User: Which surface does this nanobody cover on its target, a DUF1330 domain-containing protein from Gammaproteobacteria?

Target: MGFQRIMALHVHDELEYQAYRDAMLPILHFYGGDFGYDFAVSEVLNSKTNSQINRVFTIDFPSEELMNAFLVMSPICL

Starting nanobody: EVQLVESGGGLVQAGGSLRLSCAASGFTISDYIMTWYRQAPGKEREWVAAIDPDGRTRYADSVKGRFTISRDNSKNTVYLQMNSLKPEDTAVYYCNVHIDDPVRGAGHYWGQGTQVTVSS

The two are predicted to dock like this:
């Protein structure tokens, strides 16, 4: 199968979000990764943070080594 | 117009070698991440190898140590050297690029593929 990472964030602007995905996709491909699910959040029922999460997506990798290599390189924190 | 043309596939005995080529036109390969994928009948497309603008390479575990991705920028061509071939390497091999520029917008580009068949 594969290794999946769940990402949760607040999208302020749908056009900026799409630009982020387009820019990230070739970088994901370099690590053998790809986007998986992409969910708009209708309601947050419980949260450990004050962040207003409205988007949840996944990224998938063929191995844990490749996923970890990508995540170390990634500048994105929520 | 972006085009990718794969070649070099064929029938080979297990343990043999092949070199695949991906001739690119309409863009400069050294500006983009270039990727090889493969697809066997009835299976999902599988990531095989990638090379980035800096010349760094990465491989799927199933081919690491046996396959080598490289490029010749003067010929605008990406290669996949496949050694120690196994029957499970039998697939159609595709090269791929993702280009995002102001004129074309974002797009994935695939070649037509080249068949590799490894007999046991």
């Amino acid at each position: 199968m594969g290794f999946q990472r769940i990402m949760a964030l607040h999208v302020h602007d749908e056009l900026e979000y799409q630009a982020y995905r387009d820019a990230m996709l070739p970088i994901l491909h370099f690590y053998g990764g790809d986007f998986g699910y992409d969910f708009a959040v209708s309601e947050v029922l419980n949260s450990k943070t004050n962040s207003q999460i409205n988007r949840v997506f996944t990224i998938d990798f063929p191995s844990e080594e490749l996923m970890n290599a990508f995540l170390v390189m990634s500048p994105i924190c929520l | 117009e972006v085009q990718l043309v794969e070649s070099g596939g064929g029938l080979v005995q297990a343990g043999g070698s092949l070199r695949l080529s991906c001739a690119a036109s309409g863009f400069t390969i050294s500006d983009y991440i270039m990727t090889w994928y493969r697809q066997a009948p009835g299976k999902e497309r599988e990531w095989v190898a990638a090379i980035d603008p800096d010349g760094r390479t990465r491989y799927a575990d199933s081919v690491k140590g046996r396959f080598t991705i490289s490029r010749d920028n003067s010929k605008n061509t990406v290669y996949l050297q496949m050694n120690s071939l196994k029957p499970e390497d039998t697939a159609v091999y595709y090269c791929n690029v993702h280009i995002d520029d102001p004129v074309r917008g974002a797009g994935h580009y695939w070649g037509q593929g080249t068949q590799v068949t490894v007999s046991s």

Expert: It covers a mostly helical stretch from target Asp22 to Gly32, including Leu25, Pro26, His29 and Phe30, and reaches Leu66 on another helix. Every structure and outcome here is computed, not measured. Numbering runs sequentially along each chain, without an antibody scheme. Each trial modifies the best design so far, called the template.

User: Trial 1 changes Ile51 to Phe and Arg58 to Phe in CDR2. What happens?

Expert: Ile51 grazes target Phe30, while Arg58 rests against Phe30 and Tyr31. The pair brings a large predicted loss, and no reliable binding pose emerges. Two new rings may crowd this region, though neither can be blamed individually.

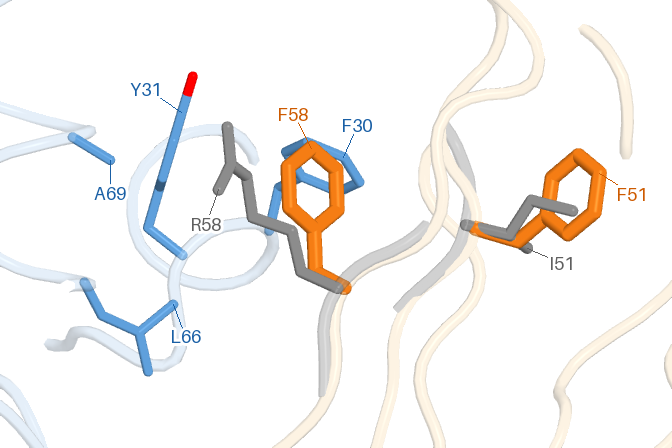
Arg58 to Phe and Ile51 to Phe are overlaid on the earlier pose near target Phe30, Tyr31 and Leu66, with old side chains gray, new ones orange and target residues blue. In every panel, a dashed line is a polar contact in that particular model; some don't hold up in repeat predictions, and the text doesn't count them.

User: What about Ala50 to Asp with Tyr59 to Asp?

Expert: In CDR2, Ala50 sits against target Phe30, and Tyr59 brushes target Leu66. Computed binding goes down sharply, leaving the nanobody's placement uncertain. A plausible reason is the cost of stripping water from carboxylates beside hydrophobic residues.

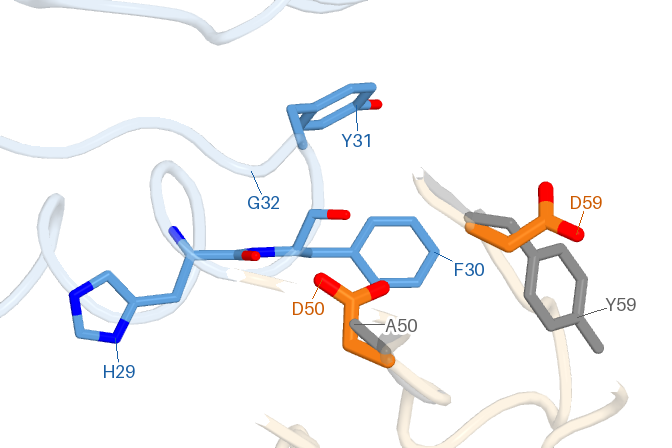
Ala50 to Asp and Tyr59 to Asp are overlaid on the earlier pose beside target His29 through Gly32.

User: And Thr35 to Ser with Arg56 to Asn?

Expert: Thr35 in CDR1 only skims target His29, as Arg56 in CDR2 does target Phe30. The variant underperforms badly in silico and has no dependable pose. Such marginal contacts do not explain a loss this large.

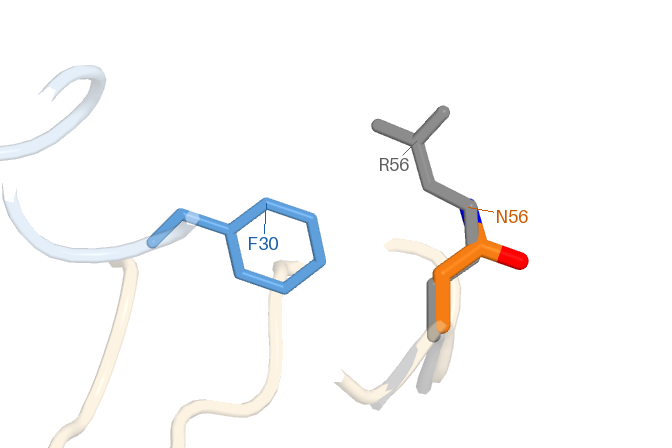
Arg56 to Asn appears beside target Phe30.

User: Trial 4 pairs Arg58 to Asn with Asp100 to Phe. How does it fare?

Expert: Arg58 lies against target Phe30 and Tyr31, and Asp100 in CDR3 sits near the similarly charged target Asp22. The predicted effect is positive, and this becomes the template. Asn58 hydrogen-bonds to the backbone of target Phe30 and contacts both that residue and Leu66. Phe100 covers target Ala19, Asp22 and Ala23, while framework Trp47 picks up target Pro62. The hydrogen bond, the packing and relief of charge repulsion could each contribute.

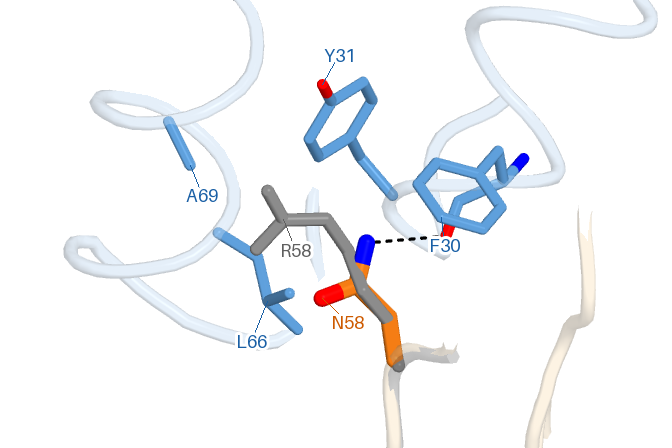
Arg58 to Asn is shown with target Phe30, Tyr31 and Leu66.

User: What follows from Asp52 to Gln and Phe100 to Asn?

Expert: Asp52 in CDR2 leans on target Phe30, and Phe100 spans target Ala19, Asp22 and Ala23. Computed binding is essentially unchanged, so the template stays. Gln52 keeps its contact, Asn100 only grazes target Asp22 and Ala23, and binder Trp47 loses target Pro62. The ring at 100 seems dispensable here, unless Gln52 compensates.

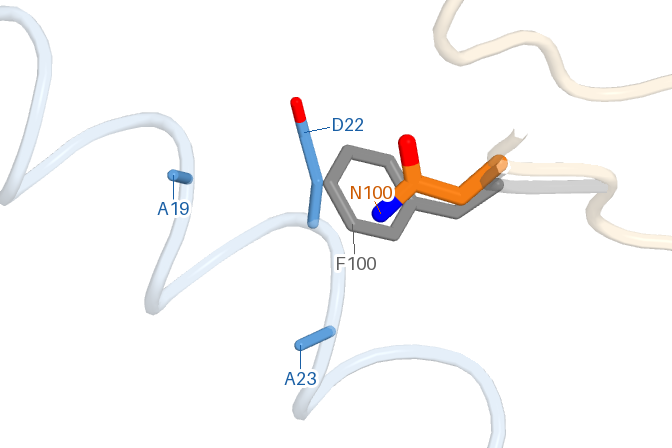
Phe100 to Asn faces target Ala19, Asp22 and Ala23.

User: How about Asp52 to Asn with Tyr59 to Phe?

Expert: Asp52 contacts target Phe30, and Tyr59 just reaches target Leu66. The predicted effect is neutral, and neither mutation is kept. Both contacts persist, suggesting that the charge at 52 and the hydroxyl at 59 matter little.

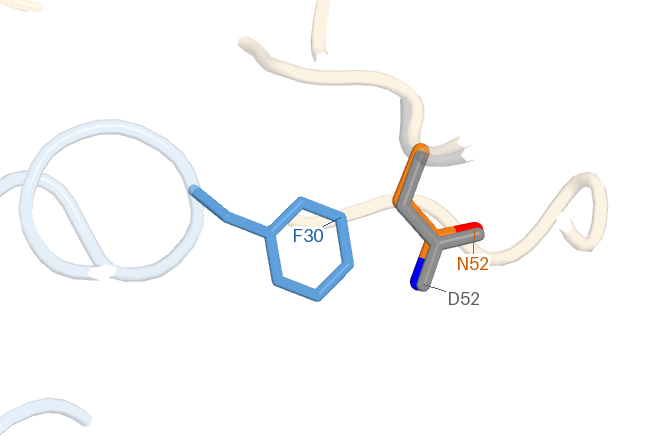
Asp52 to Asn sits next to target Phe30.

User: Trial 7 takes Ile33 to Asp and Arg56 to Gln. What is the result?

Expert: Ile33 in CDR1 nestles against target Pro26, Ile27 and Phe30, while Arg56 brushes target Phe30 and Met73. The result is a predicted loss. Asp33 retains only Phe30, which Gln56 touches lightly. Binder His98 also loses its hydrogen bond to the target Asp22 backbone, and Phe100 loses target Ala19. A carboxylate probably suits this nonpolar patch poorly, although the mutation at 56 may share the blame.

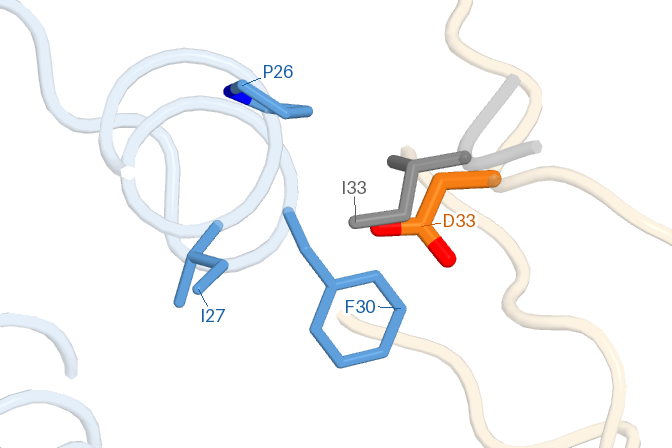
Ile33 to Asp is drawn with target Pro26, Ile27 and Phe30.

User: What do Arg56 to Met and His98 to Val do?

Expert: Arg56 has only glancing contact with target Phe30 and Met73. His98 in CDR3 hydrogen-bonds to the target Asp22 backbone and rests on Leu25 and Pro26. The predicted effect is strongly negative, with no trustworthy pose. Valine's short side chain cannot form that hydrogen bond, which may matter, but its effect is not isolated.

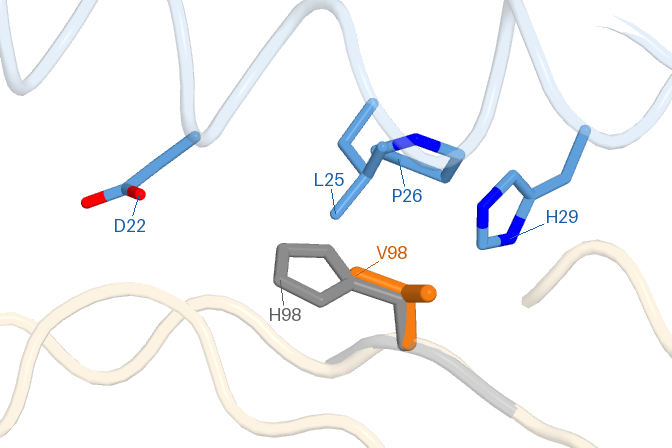
His98 to Val is overlaid on the earlier pose near target Asp22, Leu25 and Pro26.

User: And Gly107 to Ala alone?

Expert: This CDR3 glycine makes no lasting contact with the target. Computed binding holds level, and the template is retained. Alanine makes none either, so its methyl group apparently has little to act on.

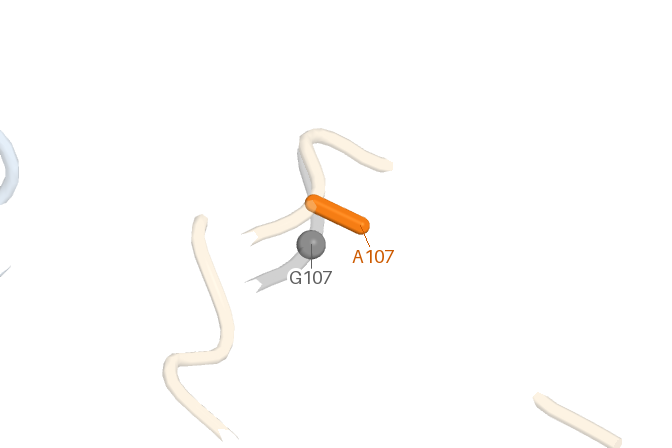
Gly107 to Ala is shown with no target residue close enough to draw.

User: Trial 10 changes His98 to Tyr. How does that compare?

Expert: His98 bonds to the target Asp22 backbone and lies over Leu25 and Pro26. Tyrosine outperforms it in silico and enters the template. Tyr98 hydrogen-bonds to target Asp22 and also presses against it, while keeping Leu25 and Pro26. Meanwhile, binder Phe100 loses target Ala23, and binder Ala106 loses target Asp22. This single mutation earns the credit, probably because a longer aromatic side chain with a hydroxyl combines packing with a well-placed hydrogen bond.

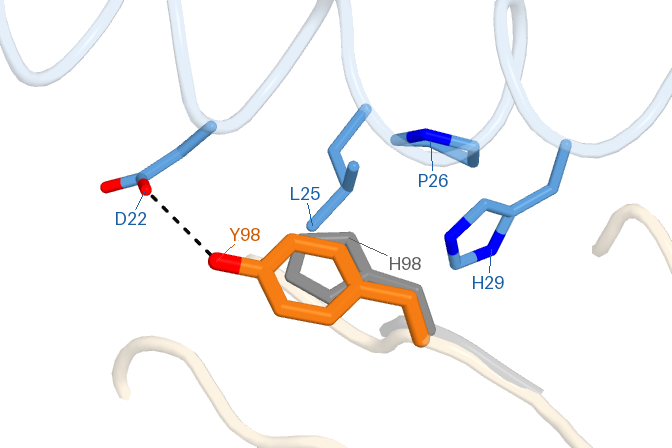
His98 to Tyr appears among target Asp22, Leu25, Pro26 and His29.

User: What happens with Thr35 to Ser and Phe100 to Asn together?

Expert: Thr35 skims target His29, and Phe100 now contacts target Ala19 and Asp22. There is a large predicted loss, and the complex cannot be placed with confidence. Ser35 has appeared in two steep losses, whereas Asn100 is tolerated in trial 5. That casts suspicion on serine, but the template and accompanying mutations differ, and the contacts offer no clear mechanism.

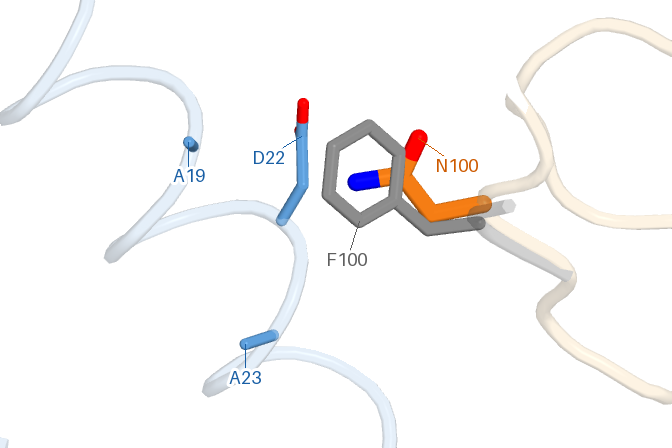
Phe100 to Asn is overlaid on the earlier pose beside target Ala19, Asp22 and Ala23.

User: How do Asn58 to Arg and Tyr98 to Trp fare?

Expert: Asn58 hydrogen-bonds to the target Phe30 backbone, and Tyr98 to target Asp22. Computed binding goes down steeply. Arg58 lies against target Phe30 and Tyr31, and Trp98 against target Asp22, Leu25 and Pro26, but both hydrogen bonds vanish. Binder Trp47 also loses target Pro62. Packing alone seems a poor substitute for those polar interactions.

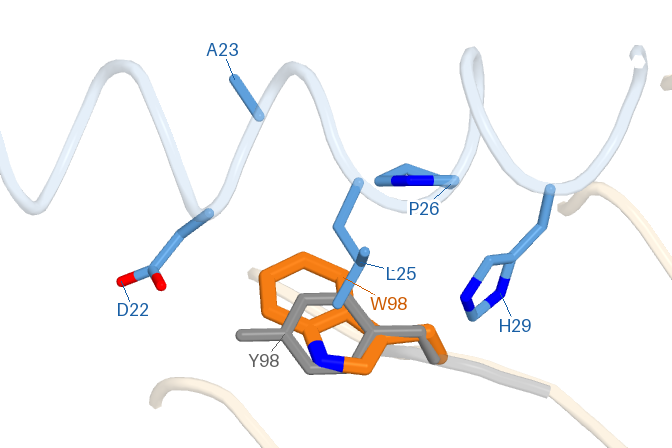
Tyr98 to Trp is shown against target Asp22, Leu25 and Pro26.

User: Trial 13 combines Val103 to Pro and His108 to Asp in CDR3. What comes of it?

Expert: Val103 has no persistent target contact, and His108 rests on target Leu25. The pair gives a predicted gain and joins the template. Neither new residue steadily touches the target, but binder Phe100 regains target Ala23, and binder Ala106 regains target Asp22. The benefit may be indirect, perhaps through the loop's shape, since proline restricts the backbone. Either mutation could be responsible.

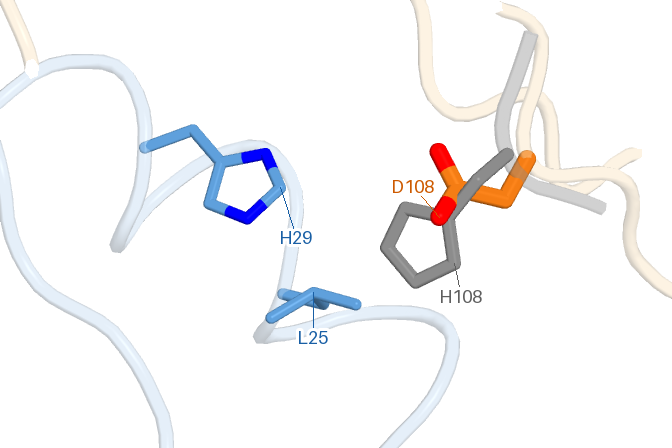
His108 to Asp is drawn near target Leu25 and His29.

User: What about Thr35 to Ala with Phe100 to Tyr?

Expert: Thr35 lightly touches target His29, while Phe100 covers target Ala19, Asp22 and Ala23. The variant roughly matches the template in silico and is not carried forward. Ala35 has no steady contact, and Tyr100 covers the same residues as phenylalanine. With alanine tolerated, any problem with Ser35 is unlikely to be simply its smaller size.

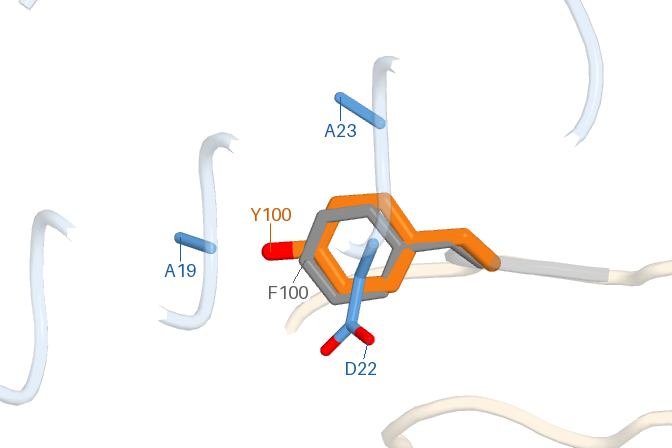
Phe100 to Tyr lies beside target Ala19, Asp22 and Ala23.

User: And Asp52 to Trp with Ala106 to Asn?

Expert: Asp52 meets target Phe30, and Ala106 in CDR3 meets target Asp22. The predicted effect is severely negative, and no convincing pose remains. Since Gln and Asn are tolerated at 52, tryptophan may be too bulky, though enlarging residue 106 could also disturb the fit.

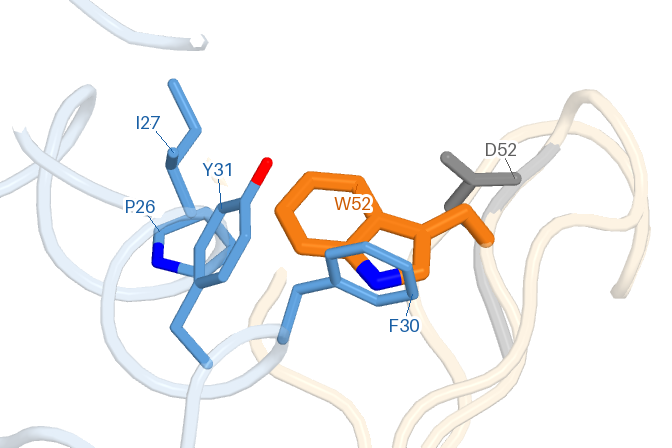
Asp52 to Trp is overlaid on the earlier pose near target Pro26, Ile27, Phe30 and Tyr31.

User: What is the effect of Arg56 to Ser and Asn96 to Lys?

Expert: Arg56 grazes target Phe30, and Asn96 in CDR3 grazes target His29. This variant underperforms in silico. Ser56 keeps the light contact, and Lys96 gains a hydrogen bond to target His29. However, Tyr98 no longer packs against target Asp22, and Phe100 loses target Ala19 and Ala23. The long lysine may make its bond at the expense of the loop's fit, though Ser56 could contribute.

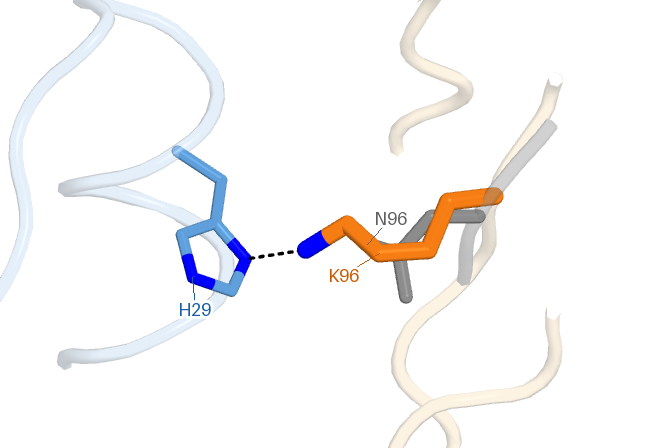
Asn96 to Lys is shown with target His29.

User: Which design comes out best overall?

Expert: The design from trial 13, which far outperforms the start in silico and has a confidently predicted interface. It carries Arg58 to Asn, His98 to Tyr, Asp100 to Phe, Val103 to Pro and His108 to Asp.

Final nanobody: EVQLVESGGGLVQAGGSLRLSCAASGFTISDYIMTWYRQAPGKEREWVAAIDPDGRTNYADSVKGRFTISRDNSKNTVYLQMNSLKPEDTAVYYCNVYIFDPPRGAGDYWGQGTQVTVSS

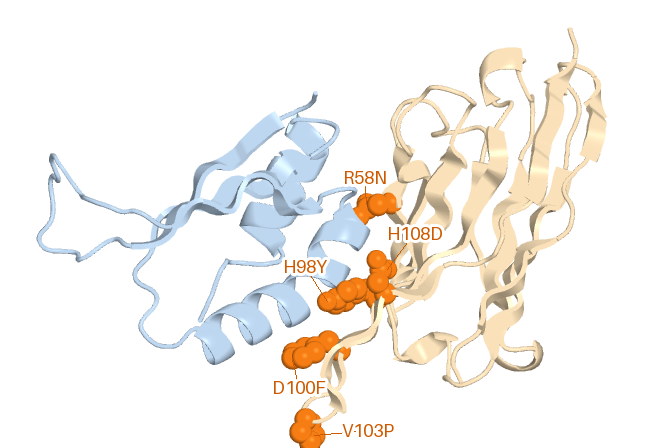
The final complex shows the target in pale blue and the binder in pale orange, with side chains that differ from the start as orange spheres.

User: So what does this target want from a binder?

Expert: Around target Phe30, the predictions favor nonpolar Ile33, small Ala50, a modest polar residue at 52, and Asn58 bonding to the target backbone. In the framework, Trp47 hydrogen-bonds to the target His29 backbone and contacts Tyr31, Gly32, Pro62 and Leu66, while binder Arg45 forms a salt bridge with target Asp34. Neither framework position is tested by mutation.

Near target Asp22, the clearest preference is binder Tyr98, which both packs and hydrogen-bonds. The favored CDR3 also has an uncharged residue such as Phe or Tyr at 100, small Ala106, and Pro103 paired with Asp108.

Mostly on the evidence of paired mutations, the predictions argue against Asp at binder positions 33, 50, 59 and 100, large rings at 51, 52 and 58, Ser35, Lys96, and giving up the hydrogen bonds at 58 and 98.